Editing a nanobody against a fungal SCP2 domain

The site on this fungal SCP2 domain-containing protein posed a problem of mixed chemistry. Leucine, isoleucine, methionine and phenylalanine offered nonpolar surface, while nearby amide side chains and backbone groups offered hydrogen bonds. A binder had to cover the first without stranding the second. Every structure and binding effect described here was predicted by computation, not measured.

Target sequence: MSVSVDGFKSSLAFSQLKVGIDGLSATEKQAMVKQTGAVFEFLVKNAAGAQQAWTLDLKNQAGLTLEKGEVTKEAGAKPDITISVKDEDFVALAQGKLNGQKAFMSGKIKVKGAVMLATSKYN

Starting nanobody sequence: QVQLVESGGGLVQPGGRLRLSCAASGFTGLIYRMQWYRQSPGTERELVAAINLLIGTTDYGDSVKGRFTISRDNAKTTVYLEMNSLKPEDTATYYCSAQGIISQYWGRGTQVTVSS

Computed backbone of the complex, before any changes:
């Protein structure tokens, strides 16, 4: 299933992420799930003011799904953490041109939910 | 707690090569990017190379592009830096860094010295 949405520059990064996850072996997926154990929701807002969500499941089965505004989300995993970001900032984060810690401190990304899972500092 | 341990530094002649390793442990939560930075005395740390652990994309500083290669062990949280055609200006302490969504972790560094 495609995770690309017209009007969102982030679509390329999410498409690459999906290809990467789908290409992992069962052992690699299990390790990622064990290490992370969380469902992430990315709320991305583009320059036109439209908002789109992607869900990265690293708790149940490693996978990336697209949540469209006009498509009702099936009953599924609730996110443990929600990350809100502008489309351009998400692309910059994926490219490494924007540091995630600095982006959080400056308010370029907003984090809701299980913040400790996002930091990996103390368990 | 996340711990990053660099190894593989040393003294090498100009034109030589080295391979640095960074072994990461103690991760809980999402670490999606790992990087190598370097710093010479009196300078700011500069990005050398980075790899996105989820999608595999890489990025390099302009001064090392084409000479250095970052890679990872697919089954582990270990990254490598292959350094070829080393120059005296590559002399620095090289630090491994791991990037979580809102956090960043640093290793203690390994010294690379390129000298005749």
């Amino acid at each position: 299933m495609s995770v690309s949405v017209d009007g969102f520059k982030s679509s390329l990064a999410f498409s690459q992420l999906k290809v990467g996850i789908d290409g992992l072996s069962a052992t690699e997926k299990q390790a990622m799930v064990k290490q992370t154990g969380a469902v992430f929701e990315f709320l991305v807002k583009n320059a036109a003011g439209a908002q789109q969500a992607w869900t990265l499941d690293l708790k149940n089965q490693a996978g990336l799904t697209l949540e469209k505004g006009e498509v009702t989300k099936e009953a599924g995993a609730k996110p443990d953490i929600t990350i809100s970001v502008k489309d351009e900032d998400f692309v910059a984060l994926a490219q490494g041109k924007l540091n995630g810690q600095k982006a959080f401190m400056s308010g370029k990304i907003k984090v809701k939910g299980a913040v400790m899972l996002a930091t990996s500092k103390y368990n | 707690q996340v711990q990053l341990v660099e190894s593989g530094g040393g003294l090498v002649q100009p034109g030589g090569r080295l391979r640095l390793s960074c072994a990461a442990s103690g991760f809980t939560g999402l670490i999606y990017r790992m990087q190598w930075y370097r710093q010479s005395p009196g300078t700011e740390r500069e990005l050398v190379a980075a790899i996105n652990l989820l999608i595999g994309t890489t990025d390099y500083g302009d001064s090392v592009k084409g000479r250095f290669t970052i890679s990872r062990d697919n089954a582990k949280t270990t990254v490598y830096l292959e350094m070829n055609s080393l120059k005296p200006e590559d002399t620095a302490t090289y630090y491994c860094s791991a990037q979580g969504i809102i956090s960043q972790y640093w290793g203690r560094g390994t010294q690379v010295t390129v000298s005749s």

Residues are numbered sequentially along each chain, not by an antibody scheme. The nanobody began with all three binding loops engaged: CDR1 reached target Gln35, Phe40 and Gly96, CDR2 lay against target Gln16, Leu17 and Met32, and CDR3 met a nonpolar patch including target Ile83 and Phe104. Each candidate carried one edit to the parent, meaning the best design up to that point.

Candidate 1. Scoring of glutamine 99 to aspartate, in CDR3, placed it above the parent in predicted binding. Glutamine had grazed target Asn99, Gly100 and Gln101, whereas aspartate grazed only Asn99. Binder Tyr32 gained a hydrogen bond to the backbone of target Gly100, and binder Gln104 lost one to target Asn99. The shorter side chain may have let its neighbours settle differently. The edit was carried forward.

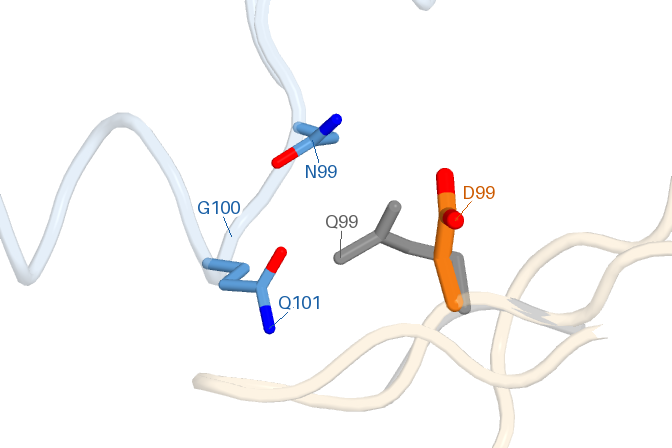
Binder glutamine 99 (gray) to aspartate (orange), with target Asn99, Gly100 and Gln101 (blue). These views use one predicted model apiece and draw its polar contacts as dashes; the text follows the consensus of the predictions, so the two can differ.

Candidate 2. The isoleucine 102 to aspartate edit, in CDR3, sharply reduced predicted affinity. Isoleucine had rested against target Phe104, Ala118 and Thr119, and the variant could not be placed reliably. Burying a carboxylate against largely nonpolar surface costs it its water, which probably explained the loss.

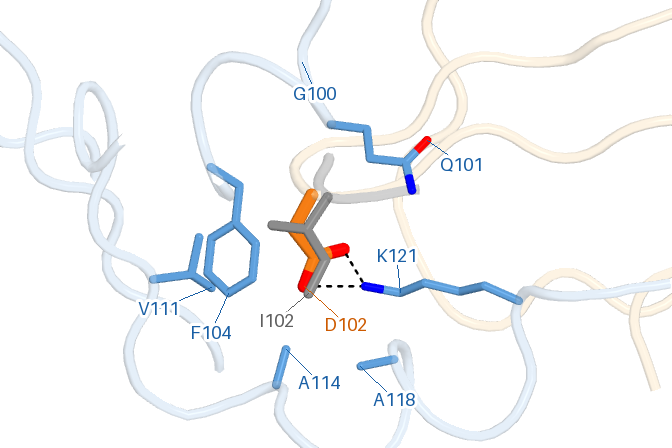
Isoleucine 102 to aspartate, with target Phe104, Val111 and Ala118.

Candidate 3. Tyrosine 32 to glutamate, in CDR1, was a probable severe impairment in the model. Tyrosine had hydrogen-bonded to the backbone of target Gly100, but no dependable binding arrangement emerged with glutamate. A shorter, charged side chain presumably could not stand in for a hydroxyl held out on a rigid ring.

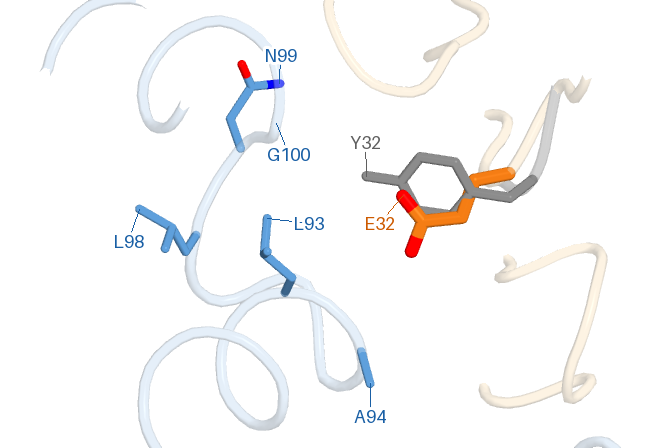
Tyrosine 32 to glutamate, with target Leu93, Asn99 and Gly100.

Candidate 4. With phenylalanine 27 changed to leucine in CDR1, predicted recognition of the target was far poorer than in the parent. The ring had lain against target Gln35, and without it the nanobody's position became uncertain. Leucine is also hydrophobic, so the ring's size or flat face may have mattered.

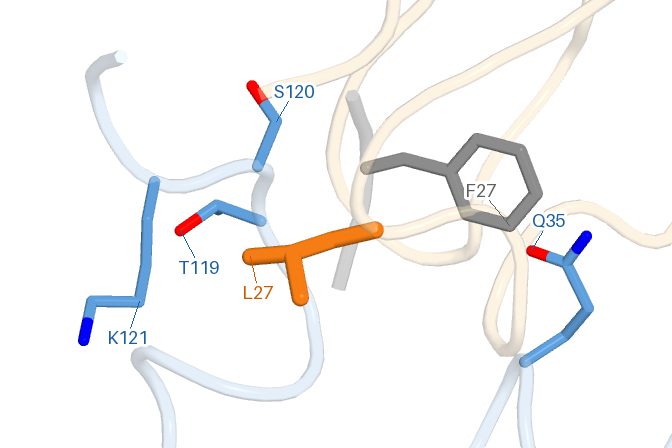
Phenylalanine 27 to leucine, laid onto the parent's pose, with target Gln35, Thr119 and Ser120.

Candidate 5. Scoring of aspartate 99 to serine put its predicted binding about level with the parent. Serine gave up the light contact with target Asn99 and formed no lasting replacement, while binder Tyr32 moved its hydrogen bond from the backbone of target Gly100 to that of Leu93. This suggested that shortness mattered more than charge here. Asp99 stayed.

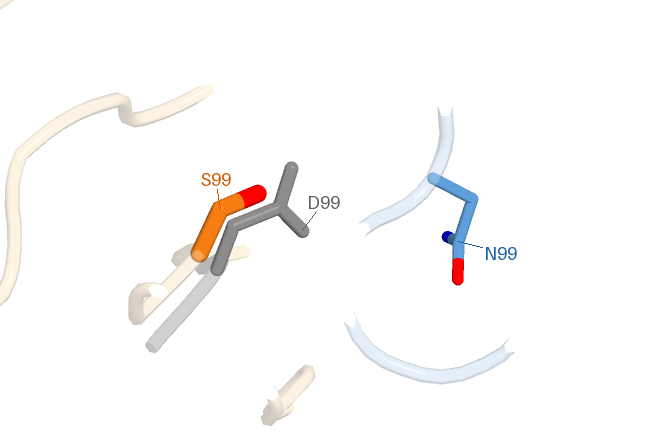
Aspartate 99 to serine, with target Asn99.

Candidate 6. The isoleucine 101 to valine edit, in CDR3, enhanced predicted affinity. Both side chains sat against target Ile83 and Ala118, so the contacts did not explain the gain. Valine, one carbon smaller, may simply have fitted more easily. This candidate became the parent.

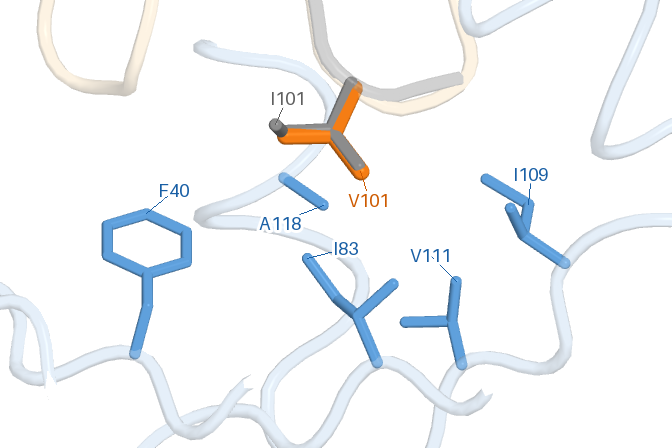
Isoleucine 101 to valine, with target Phe40, Ile83 and Ala118.

Candidate 7. Arginine 33 to lysine, in CDR1, was modelled as a probable major impairment. Arginine had leaned on target Gly96, and the lysine variant found no trustworthy placement. Since both are positively charged, arginine's reach or flat guanidinium group was the likelier requirement.

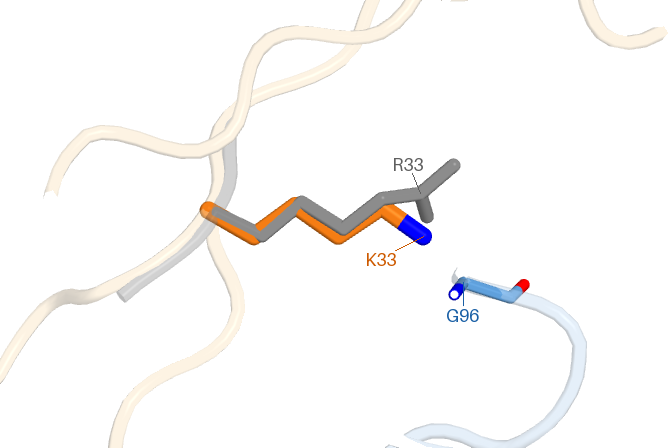
Arginine 33 to lysine, laid onto the parent's pose, with target Gly96.

Candidate 8. In the glycine 29 to glutamate variant, also in CDR1, computed recognition was much poorer than in the parent. Glycine had brushed target Gln35, Thr36 and Leu117; glutamate brushed Val115 instead, and the nanobody shifted. Binder Tyr32 gained packing against target Gly100, but framework Asn74 lost its hydrogen bond and packing with target Glu28, and binder Val101 left target Ala118. There may have been no room for a side chain.

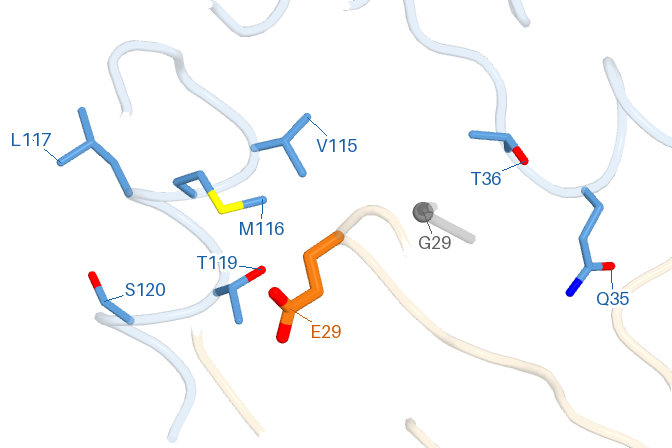
Glycine 29 to glutamate, with target Gln35, Thr36, Val115 and Leu117.

Candidate 9. Scoring of glycine 29 to proline placed it far below the parent in predicted binding. Glycine's close approach to target Gln35, Thr36 and Leu117 gave way to an unreliable complex. Proline adds bulk and restricts the backbone, and either could have disturbed the loop.

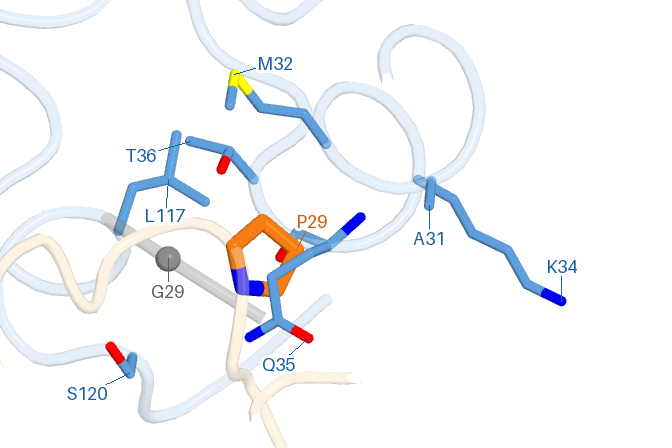
Glycine 29 to proline, laid onto the parent's pose, with target Gln35, Thr36 and Leu117.

Candidate 10. The tyrosine 32 to threonine edit reduced predicted affinity. The hydrogen bond to the backbone of target Gly100 disappeared, threonine made no persistent contact, and binder Gln104 came away from target Gln101. Threonine has a hydroxyl too, but probably held it too close to the loop to reach across.

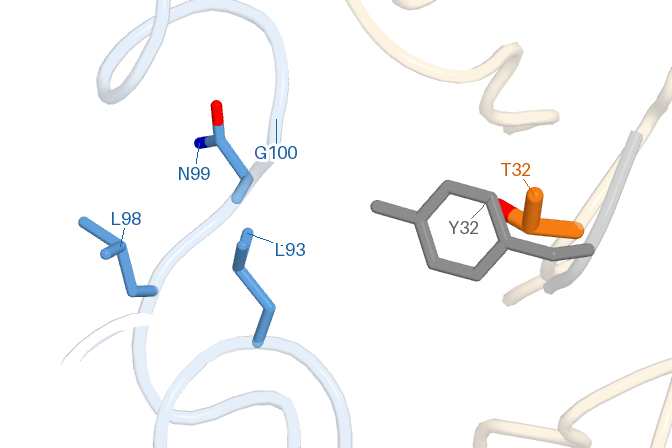
Tyrosine 32 to threonine, with target Leu93, Asn99 and Gly100.

Candidate 11. Threonine 28 to valine, in CDR1, came out of the computation as a probable large impairment. Threonine had only skimmed target Leu117 and Ser120, yet the variant could not be positioned with confidence. Such light contacts did not account for the loss. The two residues are similar in shape, so the hydroxyl may have supported the loop or its hydration.

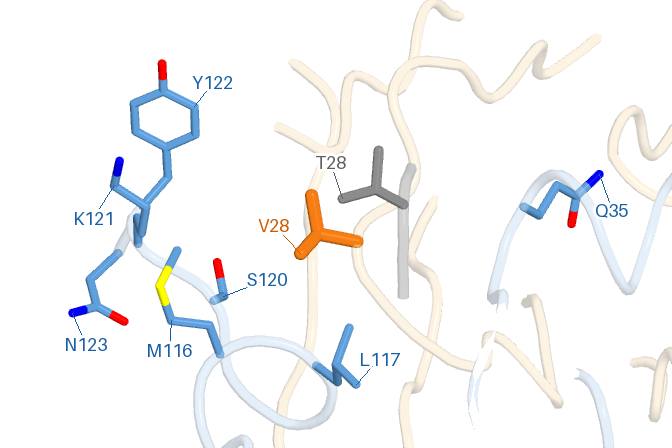
Threonine 28 to valine, with target Leu117, Ser120 and Asn123.

Candidate 12. With glycine 29 changed to tyrosine, expected recognition was far poorer than in the parent. Glycine had fitted beside target Gln35, Thr36 and Leu117, whereas tyrosine yielded no credible arrangement. Acidic, cyclic and aromatic replacements had all fared badly, pointing to a need for glycine's smallness or backbone freedom.

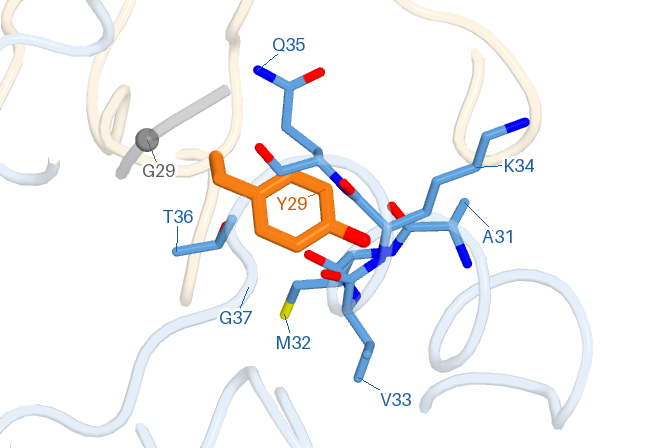
Glycine 29 to tyrosine, laid onto the parent's pose, with target Met32, Gln35 and Thr36.

Candidate 13. Scoring of valine 101 to phenylalanine left its predicted binding far below the parent. The ring kept target Ile83, exchanged Ala118 for Phe40 and Phe42, and was accompanied by a new hydrogen bond from binder Asn52 to the backbone of target Ala94. These additions did not explain the drop. Valine had also beaten isoleucine, so extra bulk probably strained the fit.

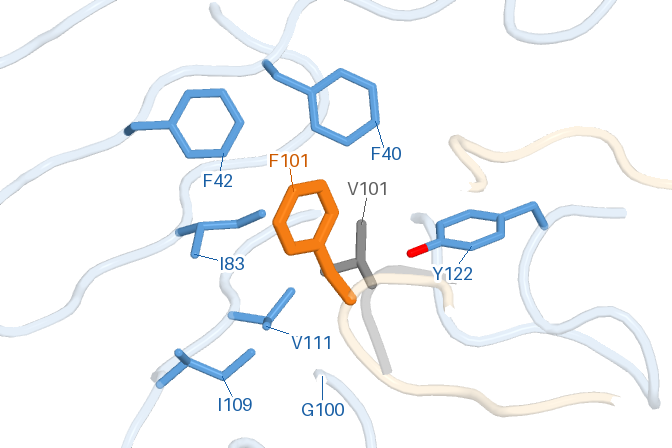
Valine 101 to phenylalanine, with target Phe40, Phe42 and Ile83.

Candidate 14. The isoleucine 55 to methionine edit, in CDR2, raised predicted affinity. Methionine retained isoleucine's packing against target Gln16 and Leu17 and added Ala94, plausibly because its longer, unbranched chain could reach between helices. The gain came despite the loss of binder Asn74's hydrogen bond to target Glu28, and of packing by binder Val101 and Ile102 against target Ala118 and Thr119, respectively. The edit was carried forward.

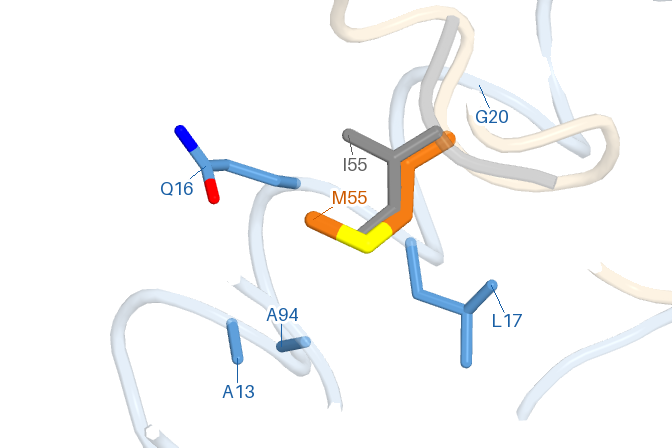
Isoleucine 55 to methionine, with target Gln16, Leu17 and Ala94.

Candidate 15. Glycine 100 to glutamate, in CDR3, was a probable wash in the model. Glycine had grazed target Gly100 and Gln101. Glutamate lay against target Thr119 and Ser120, hydrogen-bonding to the serine's side chain and backbone. Binder Thr28 gained hydrogen bonds to target Ser120 and Asn123, and binder Gly29 gained one to the backbone of target Met116, but binder Phe27 left target Gln35. That loss and the cost of dehydrating polar groups may have cancelled the gains. Glycine stayed.

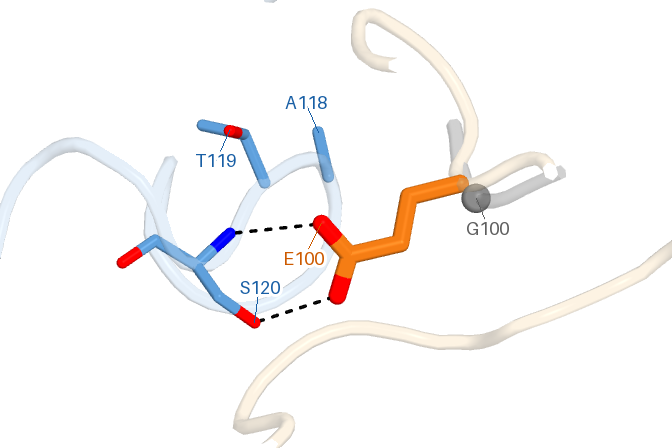
Glycine 100 to glutamate, with target Ala118, Thr119 and Ser120.

Candidate 16. In the phenylalanine 27 to glutamine variant, predicted recognition was much poorer than in the parent. Packing against target Gln35 was replaced by a faint contact with target Thr119. Together with the leucine result, this suggested a need for the aromatic ring.

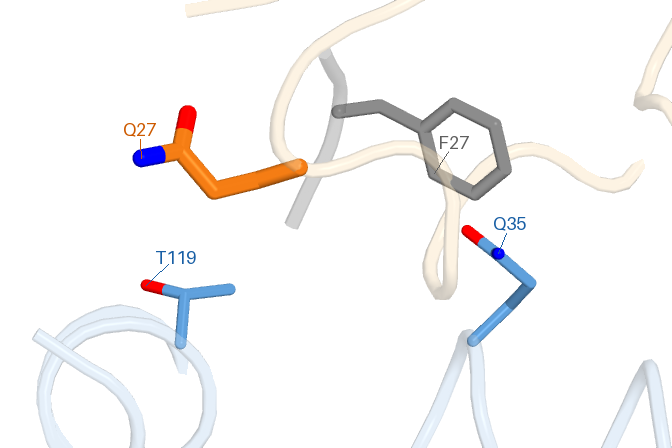
Phenylalanine 27 to glutamine, with target Gln35 and Thr119.

Candidate 17. Scoring of tyrosine 32 to phenylalanine put it far below the parent in predicted binding. Without the hydroxyl, the residue lost its bond to the backbone of target Gly100 and held no stable contact. Binder Leu30 gained packing against target Leu58, and binder Ile102 gained a backbone hydrogen bond with target Ala118 and packing against Thr119, but these did not compensate. The position seemed to need both ring and hydroxyl, although the contacts left unclear why threonine had cost less.

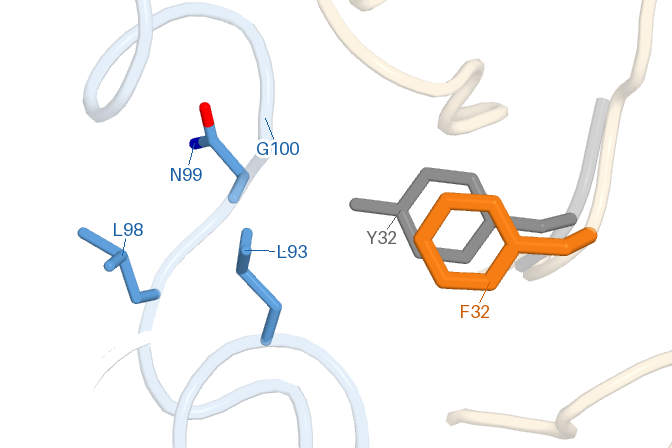
Tyrosine 32 to phenylalanine, with target Leu93, Asn99 and Gly100.

The best design was candidate 14, combining glutamine 99 to aspartate, isoleucine 101 to valine and isoleucine 55 to methionine. Its interface was modelled with confidence, and it was predicted to bind far better than the starting nanobody.

Final nanobody sequence: QVQLVESGGGLVQPGGRLRLSCAASGFTGLIYRMQWYRQSPGTERELVAAINLLMGTTDYGDSVKGRFTISRDNAKTTVYLEMNSLKPEDTATYYCSADGVISQYWGRGTQVTVSS

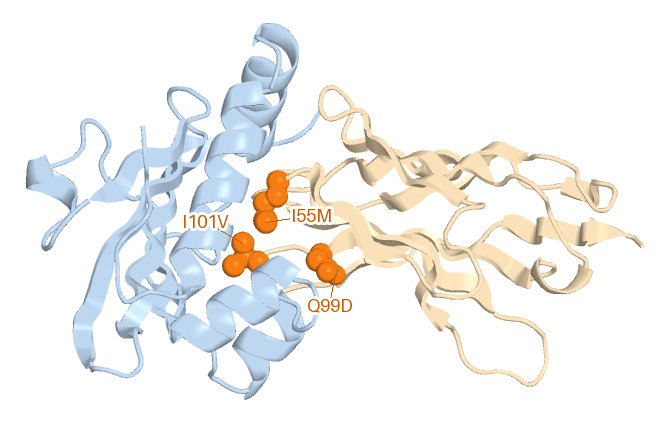
The whole final complex, with the target in pale blue, the binder in pale orange and the edited Met55, Asp99 and Val101 side chains as orange spheres.

The predictions favored keeping the binder's CDR1 intact: an aromatic Phe27 against target Gln35, a hydroxyl-bearing Thr28, a compact Gly29, Tyr32 bonding to the backbone of target Gly100, and Arg33 against target Gly96. Elsewhere in the binder they favored a flexible nonpolar Met55 reaching target Gln16, Leu17 and Ala94, a short polar residue at 99, a small nonpolar one at 101, and hydrophobic Ile102 against target Phe104. Binder Leu30, Leu54, Asn74, Thr77 and Gln104 also contributed to the final interface, meeting target Phe40, Leu17 with Met32, Glu28, Gln35 and Gln101, respectively, but were never varied.

The predictions argued against a carboxylate at binder position 102, an aromatic ring at 101, added bulk at 29, and even conservative swaps at the CDR1 positions tested. Overall they favored side chains of well-matched size, since additional contacts alone did not ensure better predicted binding.